# Nanobody substitutions against GL19547

The surface of GL19547 that this nanobody covers combines hydrophobic and charged side chains from helices with neighboring loops that offer backbone hydrogen bonds. All structures and binding effects here are computed from modelled interfaces, not measured.

Target sequence: MSIQNLHTRDPFAEADAAGIQARPVHIRLQQRNGGRTITTVQGLSSGYDLKKVVRCCKKEFACNGTLLESPEYGQVIQLQGDQRLKIHQWLTKMQLASSDQLKVCGL

Starting nanobody: QVQLAESGGGLVQPGGSLRLSCSASGGTEGIYLMGWYRQAPGKQRELVASIHMFARDGTNYADSVKGRFTISRDNVEKRVYLEMNNLKPEDTAVYYCNAKDPYDSYWGQGTQVTVSS

Numbering runs sequentially along each chain, not by an antibody scheme. Substitutions are always in the binder, and each candidate is made from and compared with the parent sequence, the best design so far.

## Candidate 1

In CDR2, binder Phe54 rests against target Lys52, Val53, Cys56 and Met94, and shares a backbone hydrogen bond with Asp49. Binder Arg56 hydrogen-bonds to the target backbone at Ser46 and Gly47. Would Phe54 to Asp with Arg56 to Thr make the binder better?

Prediction: Probably not; it looks far worse. No reliable binding pose emerges. A charge in a hydrophobic patch is plausibly costly, but either substitution could be responsible.

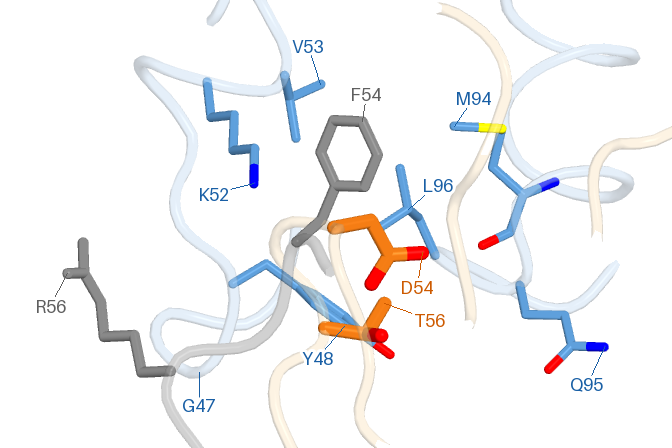
Phe54 to Asp and Arg56 to Thr overlaid on the parent pose, with old side chains gray, new ones orange, and target residues, including Gly47, Val53 and Met94, blue. In every panel, a dashed line is a polar contact in that particular model; a bond that most other predictions lack is treated as absent in the text.

## Candidate 2

Binder Phe54 lays its ring against target Val53, Cys56 and Met94. Does Phe54 to Ile leave binding better or worse?

Prediction: Far worse. The nanobody cannot be placed with confidence, suggesting that hydrophobicity alone cannot replace the ring's size and shape.

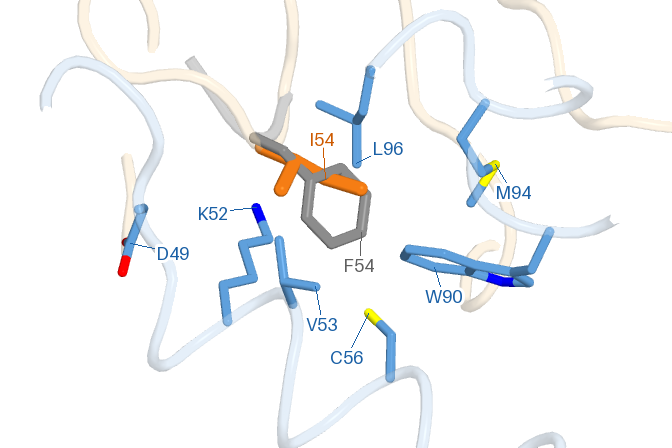
Phe54 to Ile among target Val53, Cys56 and Met94.

## Candidate 3

Binder Phe54 occupies that hydrophobic patch, while Tyr103 in CDR3 only grazes target Glu60 and Lys93. Does Phe54 to Leu with Tyr103 to Arg push affinity up or down?

Prediction: Sharply down. Leu54 keeps the backbone bond and touches target Val53 and Leu96, while Arg103 finds no lasting partner. The binder shifts, and its His52 and Met53 lose hydrogen bonds to target Met94 and Lys52. Both substitutions may help unseat it.

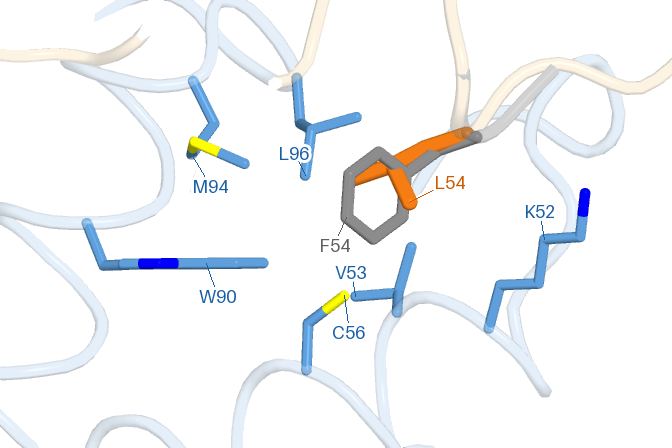
Phe54 to Leu near target Val53 and Leu96, with the parent overlaid on the new pose.

## Candidate 4

Binder Tyr32, in CDR1, lies against target Met94 and Gln95. Should Tyr32 to Arg be considered a downgrade?

Prediction: Yes, a large one. Arg32 still touches target Met94 and hydrogen-bonds to Gln95, but the pose moves. Binder His52 loses its hold on target Met94 and Leu96, and binder Pro102 leaves Met94. A flat ring may support this arrangement better than a flexible, charged chain.

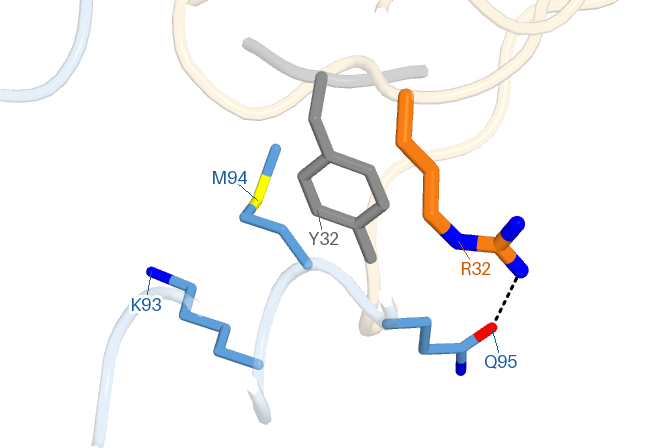
Tyr32 to Arg beside target Lys93, Met94 and Gln95.

## Candidate 5

Binder Tyr32 and Phe54 both contact target Met94. Does Tyr32 to Ala with Phe54 to Tyr sacrifice binding strength?

Prediction: Yes, a great deal. Ala32 retains target Met94 but loses Gln95, and Tyr54 trades target Cys56 for Leu96. The cost could come from the missing ring at 32, the added hydroxyl at 54, or both.

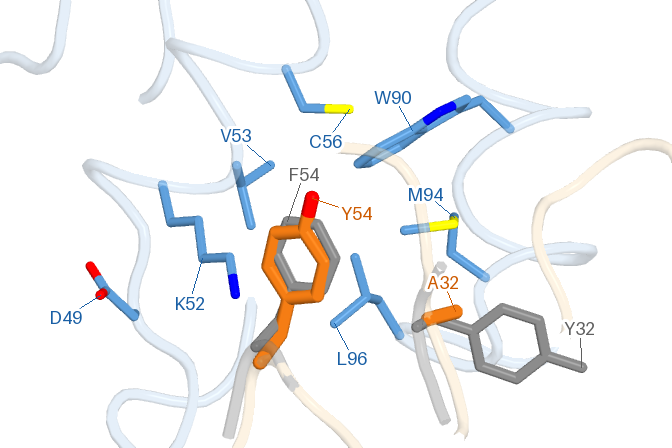
Phe54 to Tyr and Tyr32 to Ala, with target Cys56, Met94 and Leu96.

## Candidate 6

Binder Tyr32 covers target Met94 and Gln95, and Ala55 in CDR2 meets target Tyr48. Is Tyr32 to Val with Ala55 to Ser enhancing, neutral or detrimental?

Prediction: Strongly detrimental. The model finds no dependable pose. Shrinking one side chain and making the other polar may each weaken nonpolar packing.

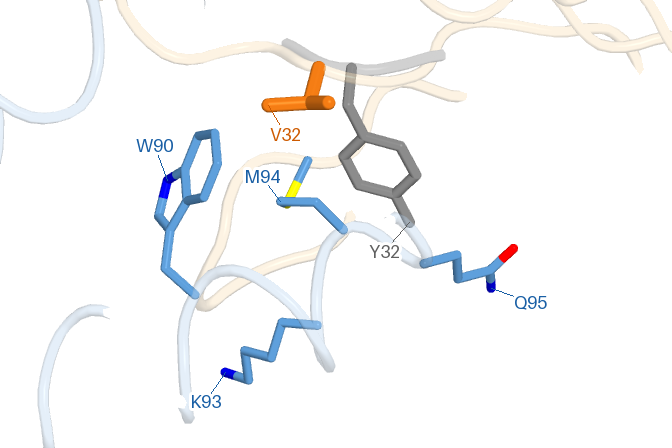
Tyr32 to Val near target Lys93, Met94 and Gln95.

## Candidate 7

Binder Phe54 bridges target Val53 and Met94. Would Phe54 to Val improve the binder?

Prediction: Probably not; it looks far worse. No convincing complex forms, perhaps because valine is too short to span the patch.

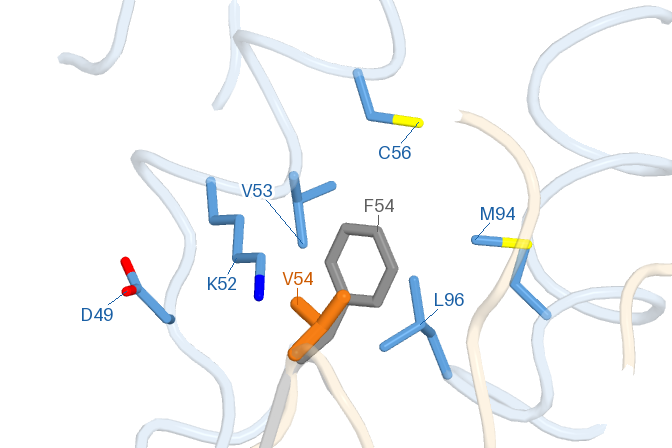
Phe54 to Val overlaid on the parent pose, near target Val53, Cys56 and Met94.

## Candidate 8

Binder Glu29, in CDR1, leans against target Lys59. Does Glu29 to Asp leave binding better or worse?

Prediction: Neither; it looks about equal. Asp29 forms a salt bridge with target Lys59, so either acid seems to suit this positive neighbor. The parent sequence keeps Glu29.

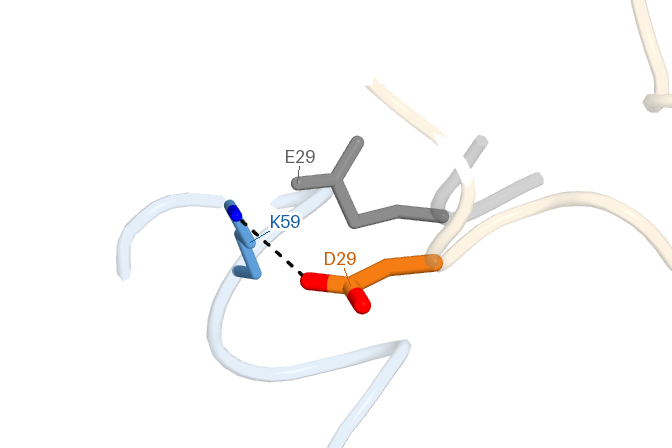
Glu29 to Asp beside target Lys59.

## Candidate 9

In CDR1, binder Gly30 just brushes target Met94, which binder Tyr32 contacts more fully. Does Gly30 to Ser with Tyr32 to Val move affinity up or down?

Prediction: Far down, with no trustworthy pose. Val32 is shared with candidate 6, which casts suspicion on losing the ring, although neither candidate isolates that change.

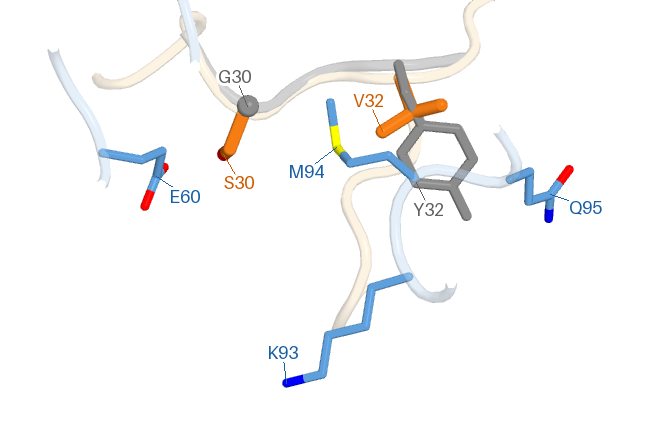
Tyr32 to Val and Gly30 to Ser overlaid on the parent pose, near target Met94 and Gln95.

## Candidate 10

Binder Asp57, in CDR2, makes only marginal contact with target Gly47. Is Asp57 to Ser a downgrade from the parent sequence?

Prediction: Yes, a downgrade. Ser57 touches that glycine just as lightly, so the contacts do not explain the loss.

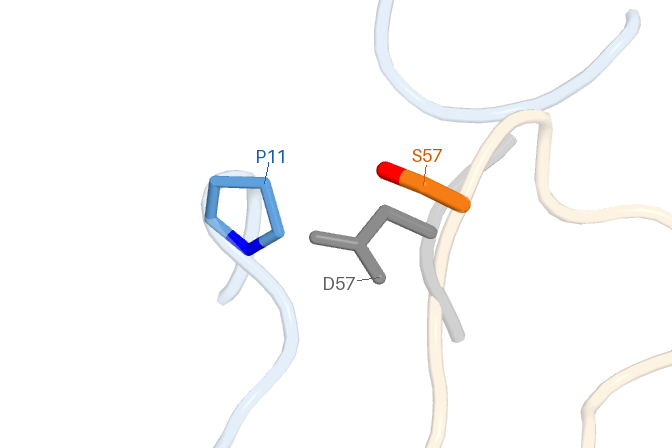
Asp57 to Ser with target Pro11, the parent overlaid on the new pose.

## Candidate 11

Binder Phe54 sits in the hydrophobic patch, and binder Arg56 holds target Ser46 and Gly47. Does Phe54 to Gln with Arg56 to Ile sacrifice binding strength?

Prediction: Yes, heavily. The nanobody's placement becomes uncertain. A polar amide probably suits the patch poorly, though Ile56 may contribute.

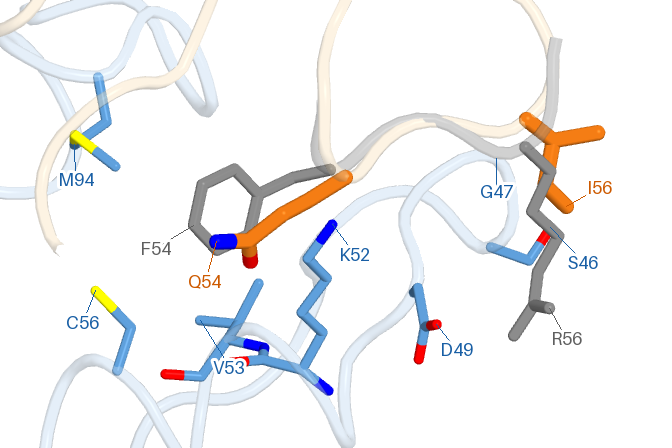
Phe54 to Gln and Arg56 to Ile overlaid on the parent pose, near target Ser46, Gly47 and Val53.

## Candidate 12

The side chain of binder Phe54 touches target Lys52, Val53, Cys56 and Met94. Is Phe54 to Leu alone enhancing, neutral or detrimental?

Prediction: Detrimental. Leu54 keeps most of those neighbors but exchanges target Met94 for Leu96, and binder Met53 loses its backbone hydrogen bond to target Lys52. Leucine seems only a partial stand-in for the ring. The steeper fall in candidate 3 suggests that Tyr103 to Arg adds its own cost there.

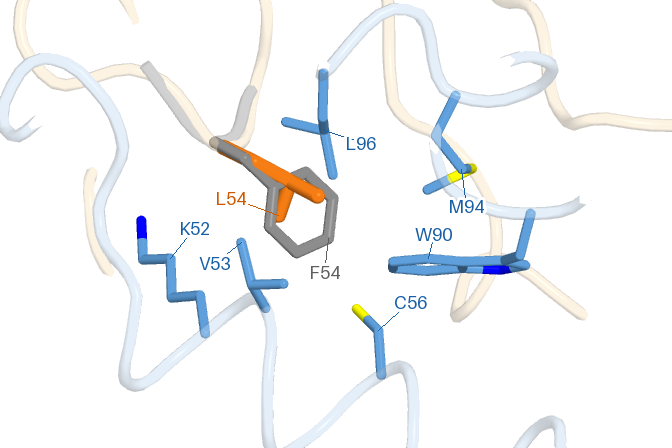
Phe54 to Leu near target Lys52, Met94 and Leu96, with the parent overlaid on the new pose.

## Candidate 13

Binder Arg56 hydrogen-bonds to the backbone of target Ser46 and pairs backbone to backbone with Gly47. Would Arg56 to Tyr make the binder better?

Prediction: Probably, yes. Tyr56 gives up the bond to target Ser46, keeps the backbone pairing, and lies along target Gly47, Tyr48 and Asp49. Broader packing over this loop likely outweighs the lost bond. Tyr56 joins the parent sequence.

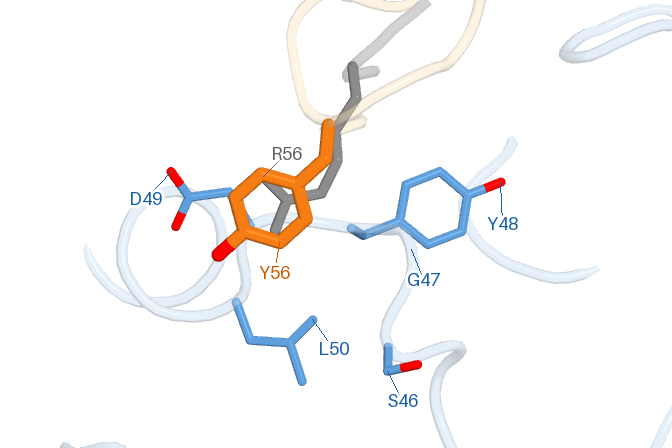
Arg56 to Tyr beside target Ser46, Gly47, Tyr48 and Asp49.

## Candidate 14

In the new parent sequence, Phe54 still contacts target Lys52, Val53, Cys56 and Met94. Does Phe54 to Ile now leave binding better or worse?

Prediction: Far worse, again without a reliable pose. Binder Tyr56 apparently cannot compensate for losing the ring at 54.

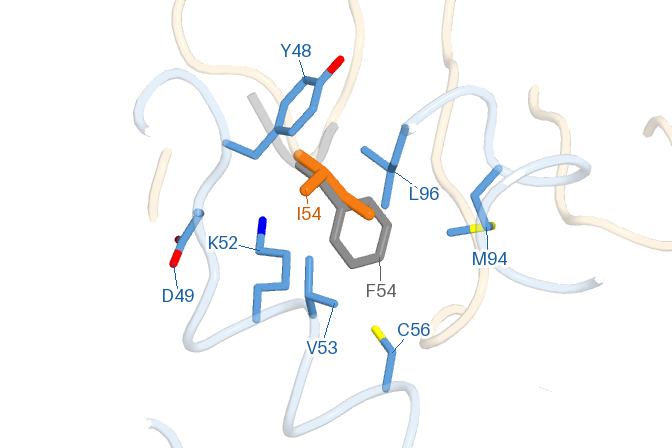
Phe54 to Ile with target Tyr48, Val53 and Met94.

## Candidate 15

Binder His52, in CDR2, nestles against target Tyr48 and Leu96 and hydrogen-bonds to the Met94 backbone. Does His52 to Asn push affinity up or down?

Prediction: Steeply down. Asn52 merely skims target Tyr48, the pose changes, and binder Tyr103 loses a hydrogen bond that it makes to target Glu60 in the parent. Asparagine probably lacks the reach and shape to combine histidine's packing and bonding.

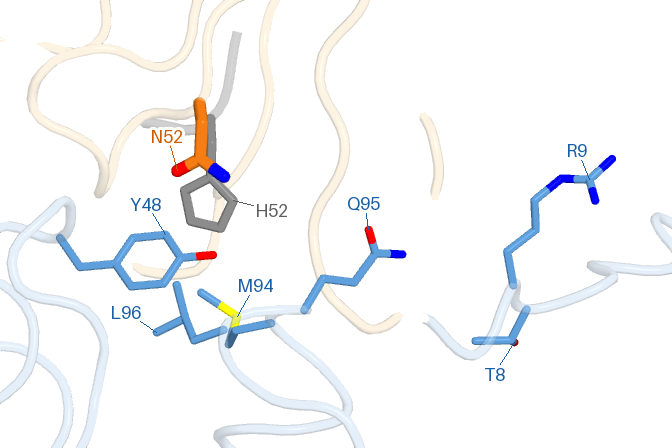
His52 to Asn near target Tyr48, Met94 and Leu96.

## Candidate 16

Binder Tyr32 contacts target Met94 and Gln95, and now also hydrogen-bonds to the latter. In CDR3, binder Pro102 rests on target Lys93 and Met94. Should Tyr32 to Phe with Pro102 to Ala be considered a downgrade?

Prediction: No, an upgrade. The pose adjusts, and Phe32 loses the hydrogen bond but extends its packing to target Lys93. Ala102 keeps proline's partners, and binder Tyr103 settles against target Glu60. Keeping a ring while loosening CDR3 may allow a closer fit, but neither substitution can be credited alone. Both are carried forward.

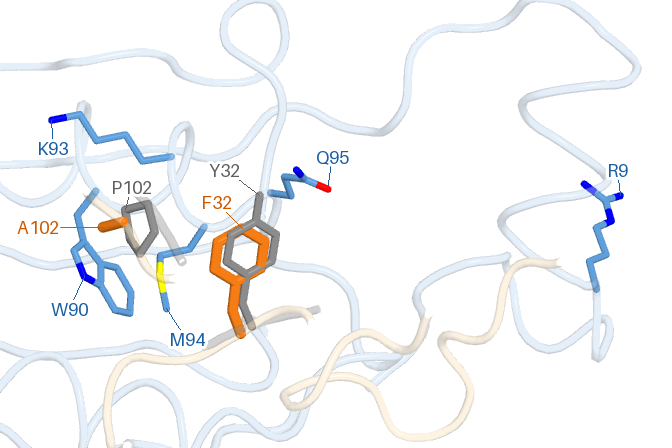
Tyr32 to Phe and Pro102 to Ala beside target Lys93, Met94 and Gln95.

## What this target wants from a binder

Candidate 16, carrying Phe32, Tyr56 and Ala102, is the best design overall. It is predicted to bind far better than the start, with a confidently modelled interface.

Final nanobody: QVQLAESGGGLVQPGGSLRLSCSASGGTEGIFLMGWYRQAPGKQRELVASIHMFAYDGTNYADSVKGRFTISRDNVEKRVYLEMNNLKPEDTAVYYCNAKDAYDSYWGQGTQVTVSS

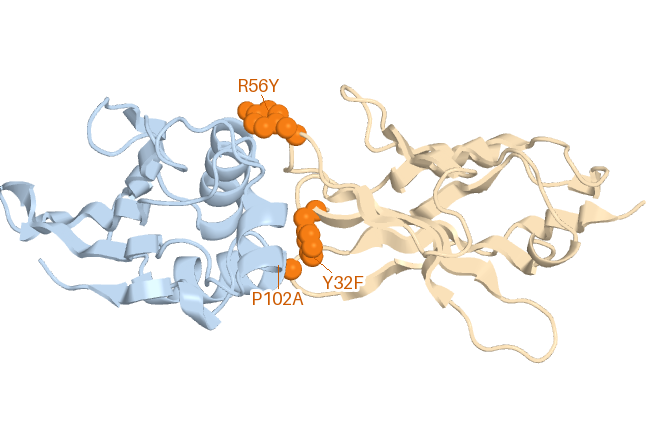
The whole final complex, with the target pale blue, the binder pale orange, and side chains that differ from the start as orange spheres.

The predictions favor an interface carried by CDR2. Binder Phe54 covers the hydrophobic patch at target Val53, Cys56 and Met94, binder His52 combines ring packing with a hydrogen bond to the target backbone, and binder Tyr56 spreads along the target loop from Gly47 to Asp49.

Around target Lys93 to Gln95, they favor an aromatic residue at binder position 32, best as Phe paired with Ala102. Either acid serves at binder position 29, and binder Asp57 and Tyr103 appear worth keeping. They argue against aliphatic or polar replacements for Phe54, asparagine at 52, and removing the ring at 32, even when the replacement offers a hydrogen bond.